# Designing a minibinder against an Xre/MbcA/ParS-like antitoxin domain

The surface in question joins short helical stretches of the target to a loop and the chain's C-terminal tail, mixing acidic and hydrophobic side chains. It belongs to an antitoxin Xre/MbcA/ParS-like toxin-binding domain-containing protein from Bacteroidota. Computation, not measurement, supplies every structure here and every verdict on whether binding rises or falls.

Target sequence: MATIKLKNYKQIIDEIPEVNDFTNVYFYVNRYNIDQKYIKYLDDLSGLKDEIISNWLNITTRTYRNYKTKDVSLKDNTKEHIVLLLSLYKHGIEVFETKEEFEKWLTAPNILLDKKAPMDFLDTVSGLKFIDNRLTAMEYGENV

Starting binder, 74 residues in three helices: EDPPDEFRRLVREVRAAVEARDDPELRARFARAFRELNRKKARLIYVSESWRQDPEAFEELAAEAWRVRDEFRR

Each variant is compared with the working design, the best so far. All swaps are in the binder.

## Helix 2 and the loop beyond it

What's the likely effect of R43->F? Likely a loss in binding. This helix 2 swap trades a flexible, charged side chain for an aromatic ring. Neither version docks convincingly, so contacts cannot explain the loss, and R43 stays.

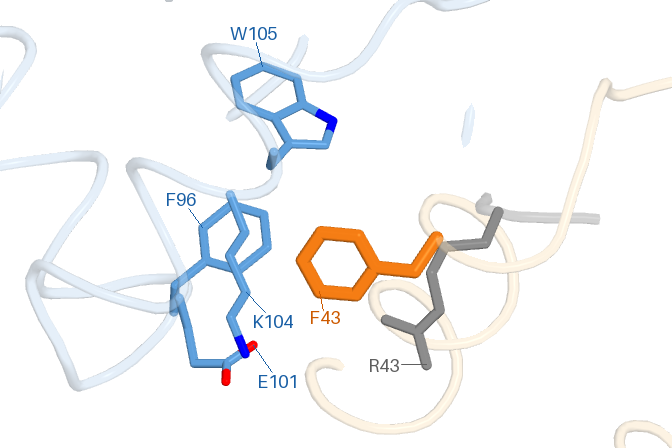
R43->F near target F96, E101, K104 and W105, with the old binder laid onto the new pose; the old side chain is gray, the new one orange and target residues blue. Here and below, any dashes link polar atoms that lie close in one sampled model; some don't hold up in repeat predictions, and the text doesn't count them.

How would V47->G change the binder's engagement with the target? It is predicted to strengthen engagement. The binder now settles into a credible pose, with G47, in the loop after helix 2, just grazing target F96 and E101. Glycine may allow a closer approach or a backbone turn that valine resists. This becomes the working design.

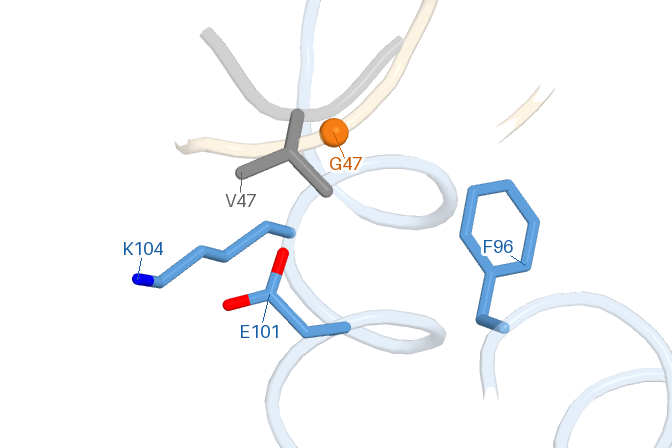
V47->G beside target F96, E101 and K104.

## The flanking helices and the interface edge

Would you expect V11->Q + Q53->N to destabilise the complex? No, the complex is likely stabilised. In helix 1, Q11 hydrogen-bonds to the backbone of target Y140, where valine made no lasting contact. Binder R35 also gains a salt bridge to target E139, while loop position 53 stays off the target. The new polar contacts may help, though neither swap is tested alone. Both are kept.

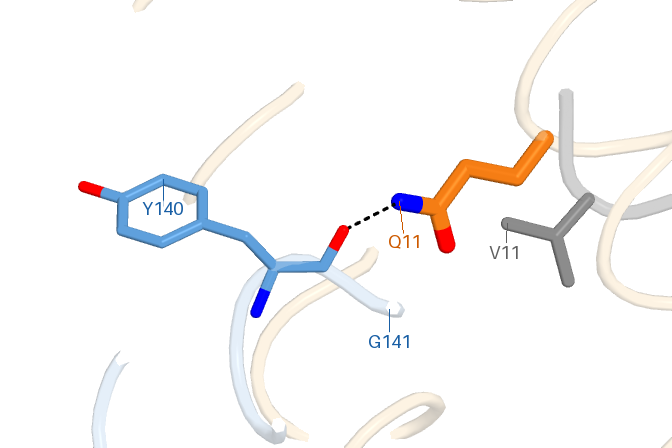
V11->Q with target Y140 and G141.

How is binding affected by R12->A + L44->S + E56->A? Very negatively, in the prediction. The three residues, one from each helix, had no stable target contact, yet the binder no longer docks reliably. Serine in place of a hydrophobic leucine might loosen the fold, but the contacts single out no cause. The variant is dropped.

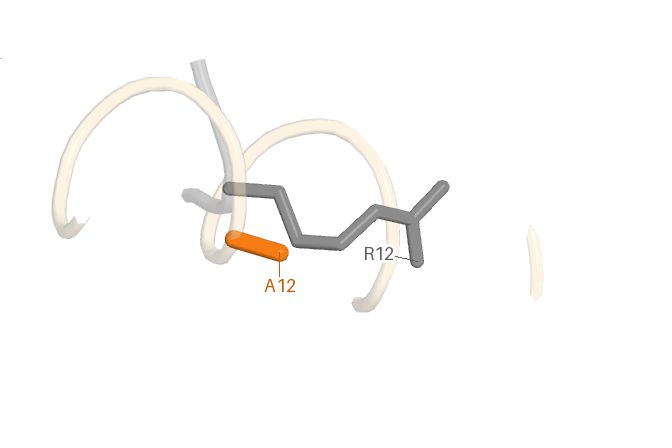
R12->A, with no target residue close enough to draw.

Does I45->T help, hurt or make no difference? It is predicted to hurt. Neither side chain holds on to the target from this helix 2 position, but the pose shifts. Binder D5 and R8 gain contacts with target N143 and E142, while R35 and N38 lose packing against target E139, and N38 against G141 too. Isoleucine may help seat the helix, and it stays.

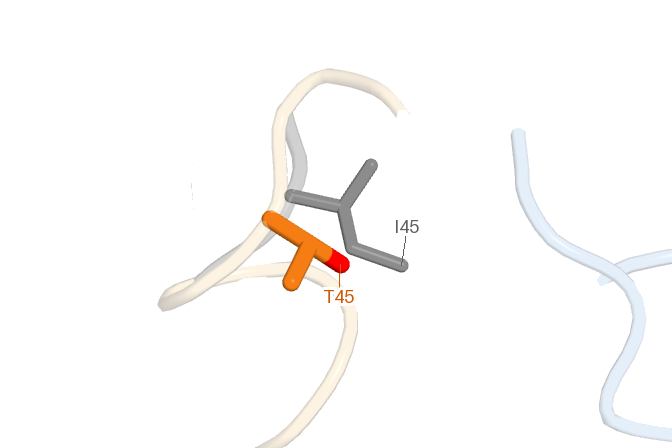
I45->T, with the old binder laid onto the new pose and no target residue close enough to draw.

## The face of helix 2

What's the likely effect of R8->E + R39->N + R43->Q? Likely a large loss in binding. R39 formed salt bridges with target E94 and E139. R43 paired with target E97, lay against F96 and hydrogen-bonded to the backbone of E94 and V95. R8, in helix 1, only brushed target N143. The variant has no dependable pose, plausibly because it strips positive charge from a face meeting several glutamates. It is discarded.

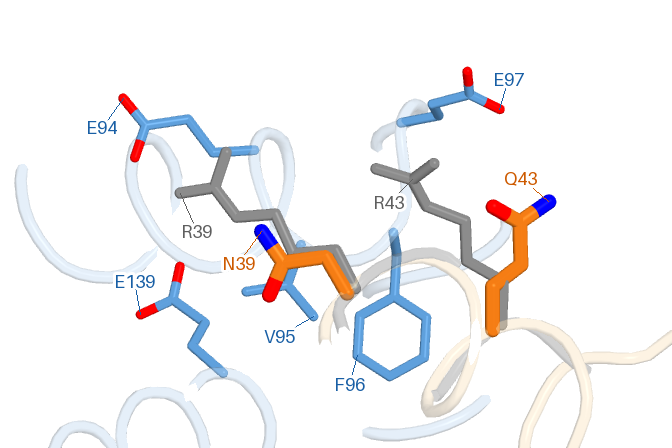
R43->Q and R39->N, with the variant laid onto the earlier pose by target E94, V95, F96, E97 and E139.

How would R8->A + K41->H + E56->A change engagement? It is predicted to weaken engagement sharply. K41 donated a hydrogen bond to the backbone of target G141, which a shorter histidine may not reach. R8 had only a glancing contact and E56 no lasting one. With the pose now uncertain, blame cannot be divided, and none of the swaps is kept.

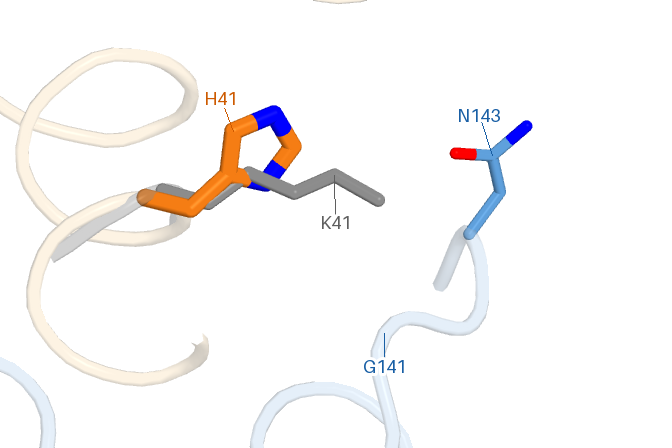
K41->H near target G141 and N143.

Would you expect R35->K + R43->M to destabilise the complex? Yes, it is likely much less stable, and no reliable pose remains. Lysine preserves the charge that R35 offered target E139. Methionine, however, can replace neither R43's salt bridge to target E97 nor its hydrogen bonds to the target backbone. That makes position 43 the stronger suspect, though unproven. The working design stands.

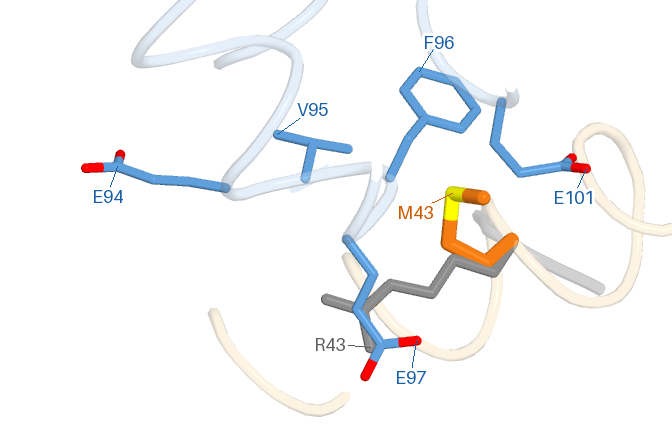
R43->M, with the variant laid onto the earlier pose by target E94, V95, F96, E97 and E101.

How is binding affected by Q11->M + R12->A + R35->I? Positively, by prediction. I35 gives up the salt bridge to target E139 but nestles against both E139 and Y140, and binder F34 now meets Y140 too. Binder S48 gains a hydrogen bond to target K104. M11 loses the bond to Y140, R43 loses its packing with target F96, and position 12 remains out of contact. Hydrophobic cover for Y140 may outweigh the losses, though the swaps share the credit. All three are carried forward.

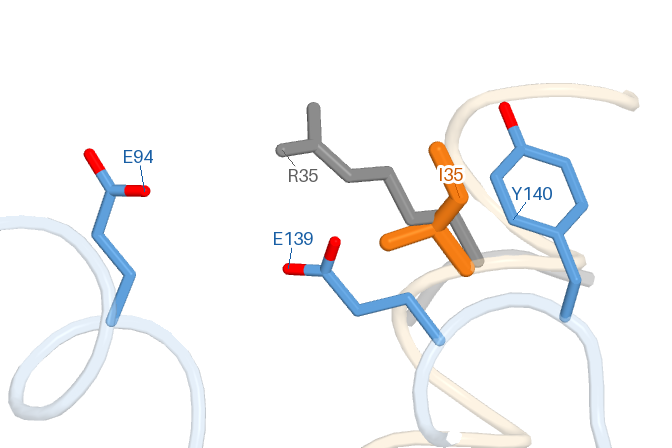
R35->I with target E94, E139 and Y140.

Does Y46->L help, hurt or make no difference? It is predicted to hurt badly. At the end of helix 2, Y46 sits among target F96, W105, M138 and V144 and hydrogen-bonds to the V144 backbone. Leucine retains only F96 and W105. This pocket seems to need tyrosine's reach and hydroxyl as well as a hydrophobic surface, so Y46 stays.

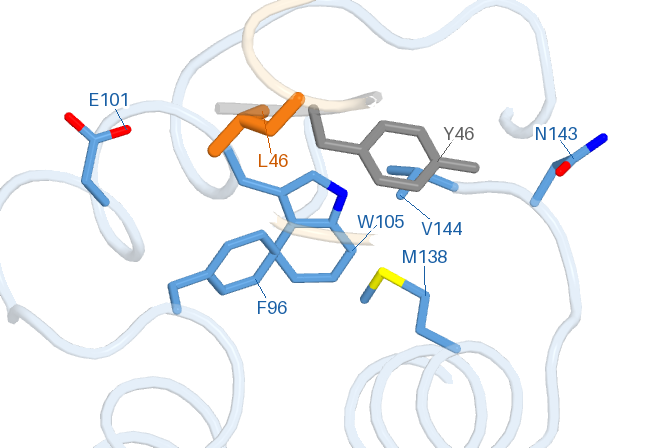
Y46->L among target F96, E101, W105, M138, N143 and V144.

What's the likely effect of R39->H + I45->V? Likely a loss in binding. H39 still touches target V95 and hydrogen-bonds to E139, but the salt bridges to E94 and E139 are gone. V45 loses isoleucine's faint contact with target N143, and binder S48 loses its bonds to target E101. New contacts from binder D5 and R43 apparently do not compensate. A short, mostly neutral histidine probably suits the glutamates less well, and both swaps are rejected.

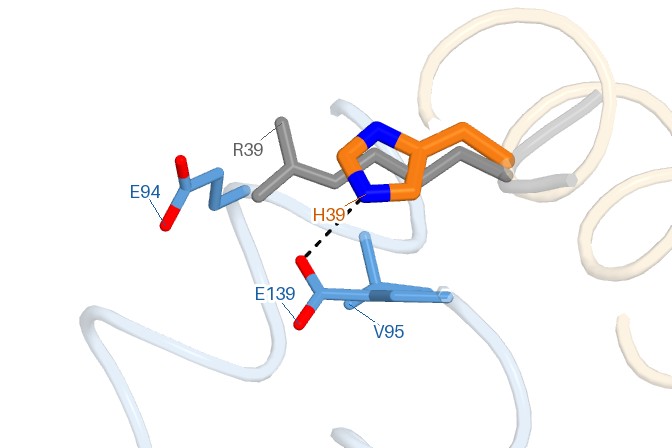
R39->H with target E94, V95 and E139.

## The interface and the scaffold behind it

How would V14->I + R15->K change engagement? It is predicted to strengthen engagement. Neither helix 1 position has a lasting target contact before or after, so the contacts do not explain the gain. These conservative swaps may subtly improve the binder's own packing. Both join the working design.

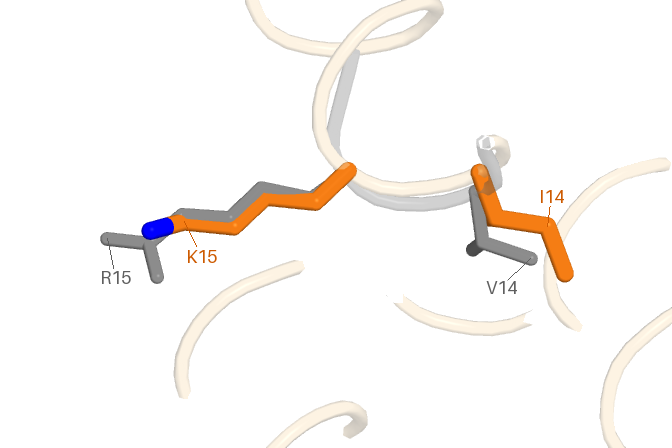
R15->K and V14->I, with no target residue close enough to draw.

Would you expect N38->Q + R43->T to destabilise the complex? Yes, likely severely, with no credible pose left. N38 hydrogen-bonded to the backbone of target E139 and fitted against G141, a spacing that the longer glutamine may upset. Threonine lacks the length and charge with which R43 engaged target E94, V95 and E97. Either swap could be responsible, and neither is kept.

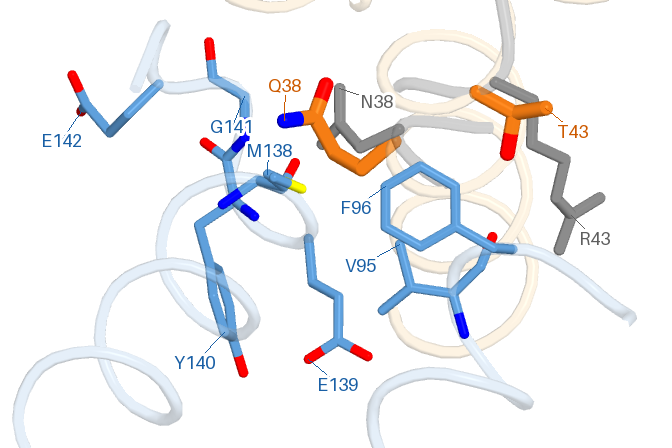
N38->Q and R43->T, with the variant laid onto the earlier pose by target V95, F96 and M138 through E142.

How is binding affected by W51->L? Negatively, in the model. This loop position makes no stable target contact with either side chain. Binder R43 gains packing with target V95 and F96, but R8 loses its salt bridge to target E142 and K41 its hydrogen bond to N143. The bulky tryptophan may support the binder's shape and so act at a distance. It stays.

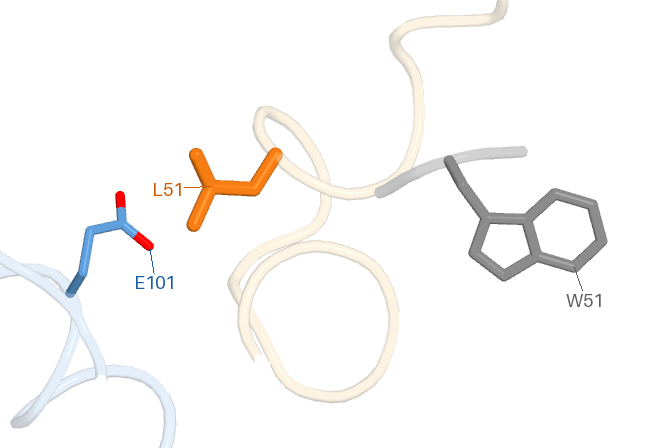
W51->L near target E101, with the old binder laid onto the new pose.

Does R8->A + E59->L help, hurt or make no difference? It is predicted to hurt. Alanine cannot maintain R8's salt bridge to target E142, and binder K41 also lets go of N143. Position 59, in helix 3, stays clear of the target. A looser hold on the target's tail is a plausible cause, and the variant is dropped.

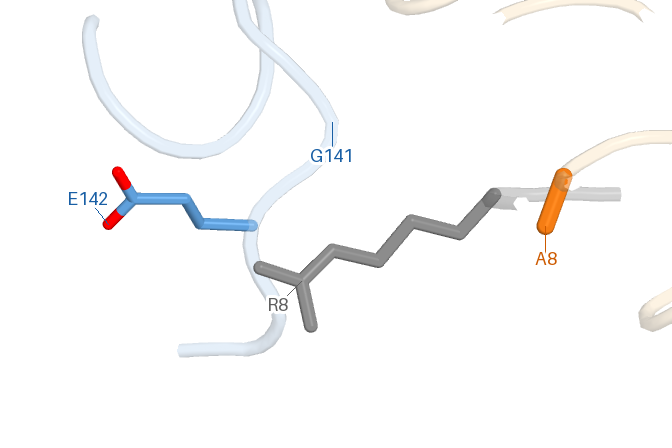
R8->A near target G141 and E142.

What's the likely effect of L10->V + L44->A + R74->Q? Likely a large loss in binding. These positions, in helix 1, helix 2 and the binder's end, make no lasting target contact. The bridge from binder R8 to target E142 disappears, which hardly explains so large a fall. Shrinking two leucines may weaken the fold, and this is another poor result for a variant altering L44. Nothing is kept.

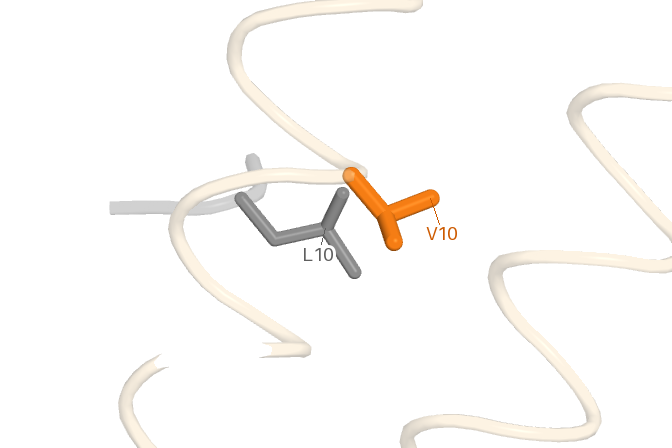
L10->V, with no target residue close enough to draw.

How would M11->Q + W51->L change engagement? It is predicted to weaken engagement greatly. Q11 only skims target G141, without regaining its earlier bond to Y140. The contacts with target E142 and N143 lost to W51->L alone go again, and binder I35 also leaves Y140. Since W51->L alone costs less, glutamine appears to add harm here, despite featuring in an earlier gain over valine. The working design is unchanged.

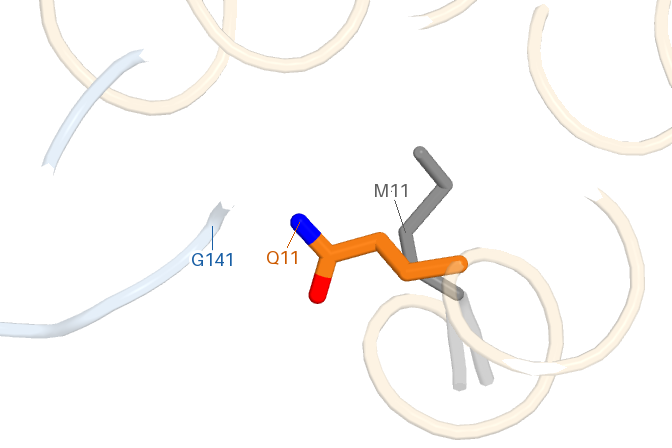
M11->Q beside target G141.

## What this target wants

The best design overall carries V11->M + R12->A + V14->I + R15->K + R35->I + V47->G + Q53->N. It has a confidently modelled interface and is predicted to bind far better than the start.

Final sequence: EDPPDEFRRLMAEIKAAVEARDDPELRARFARAFIELNRKKARLIYGSESWRNDPEAFEELAAEAWRVRDEFRR

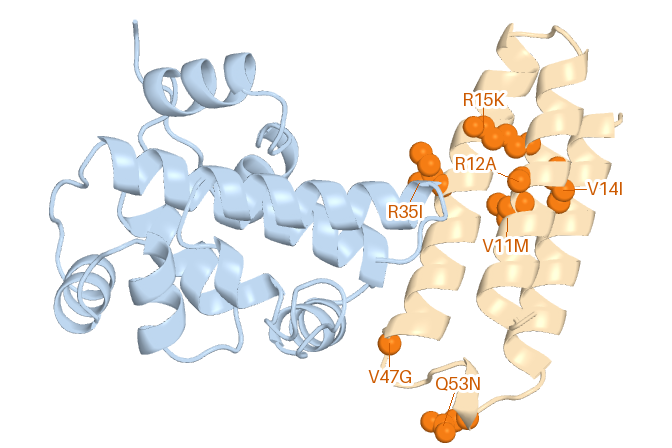
The final complex, with the target pale blue, the binder pale orange and side chains that differ from the start as orange spheres.

The predictions favor an interface carried by binder helix 2. Y46 supplies a long aromatic side chain with a hydroxyl for the pocket of target F96, W105, M138 and V144, with small A42 against M138. R39 and R43 supply long, positive side chains for target E94, E139 and E97. Hydrophobic F34 and I35 cover target Y140.

Around this centre, the models favor polar partners for the target's tail: N38 and K41 for its backbone, R8 for E142, and D5 and K41 for N143. In the binder's loop, glycine suits position 47, beside the S48 that hydrogen-bonds to target E101.

The predictions argue against removing the interface arginines or shortening Y46, although much of the arginine evidence comes from combined swaps. They also discourage trimming binder L44, I45 or W51, which may support the interface while making little or no contact with the target.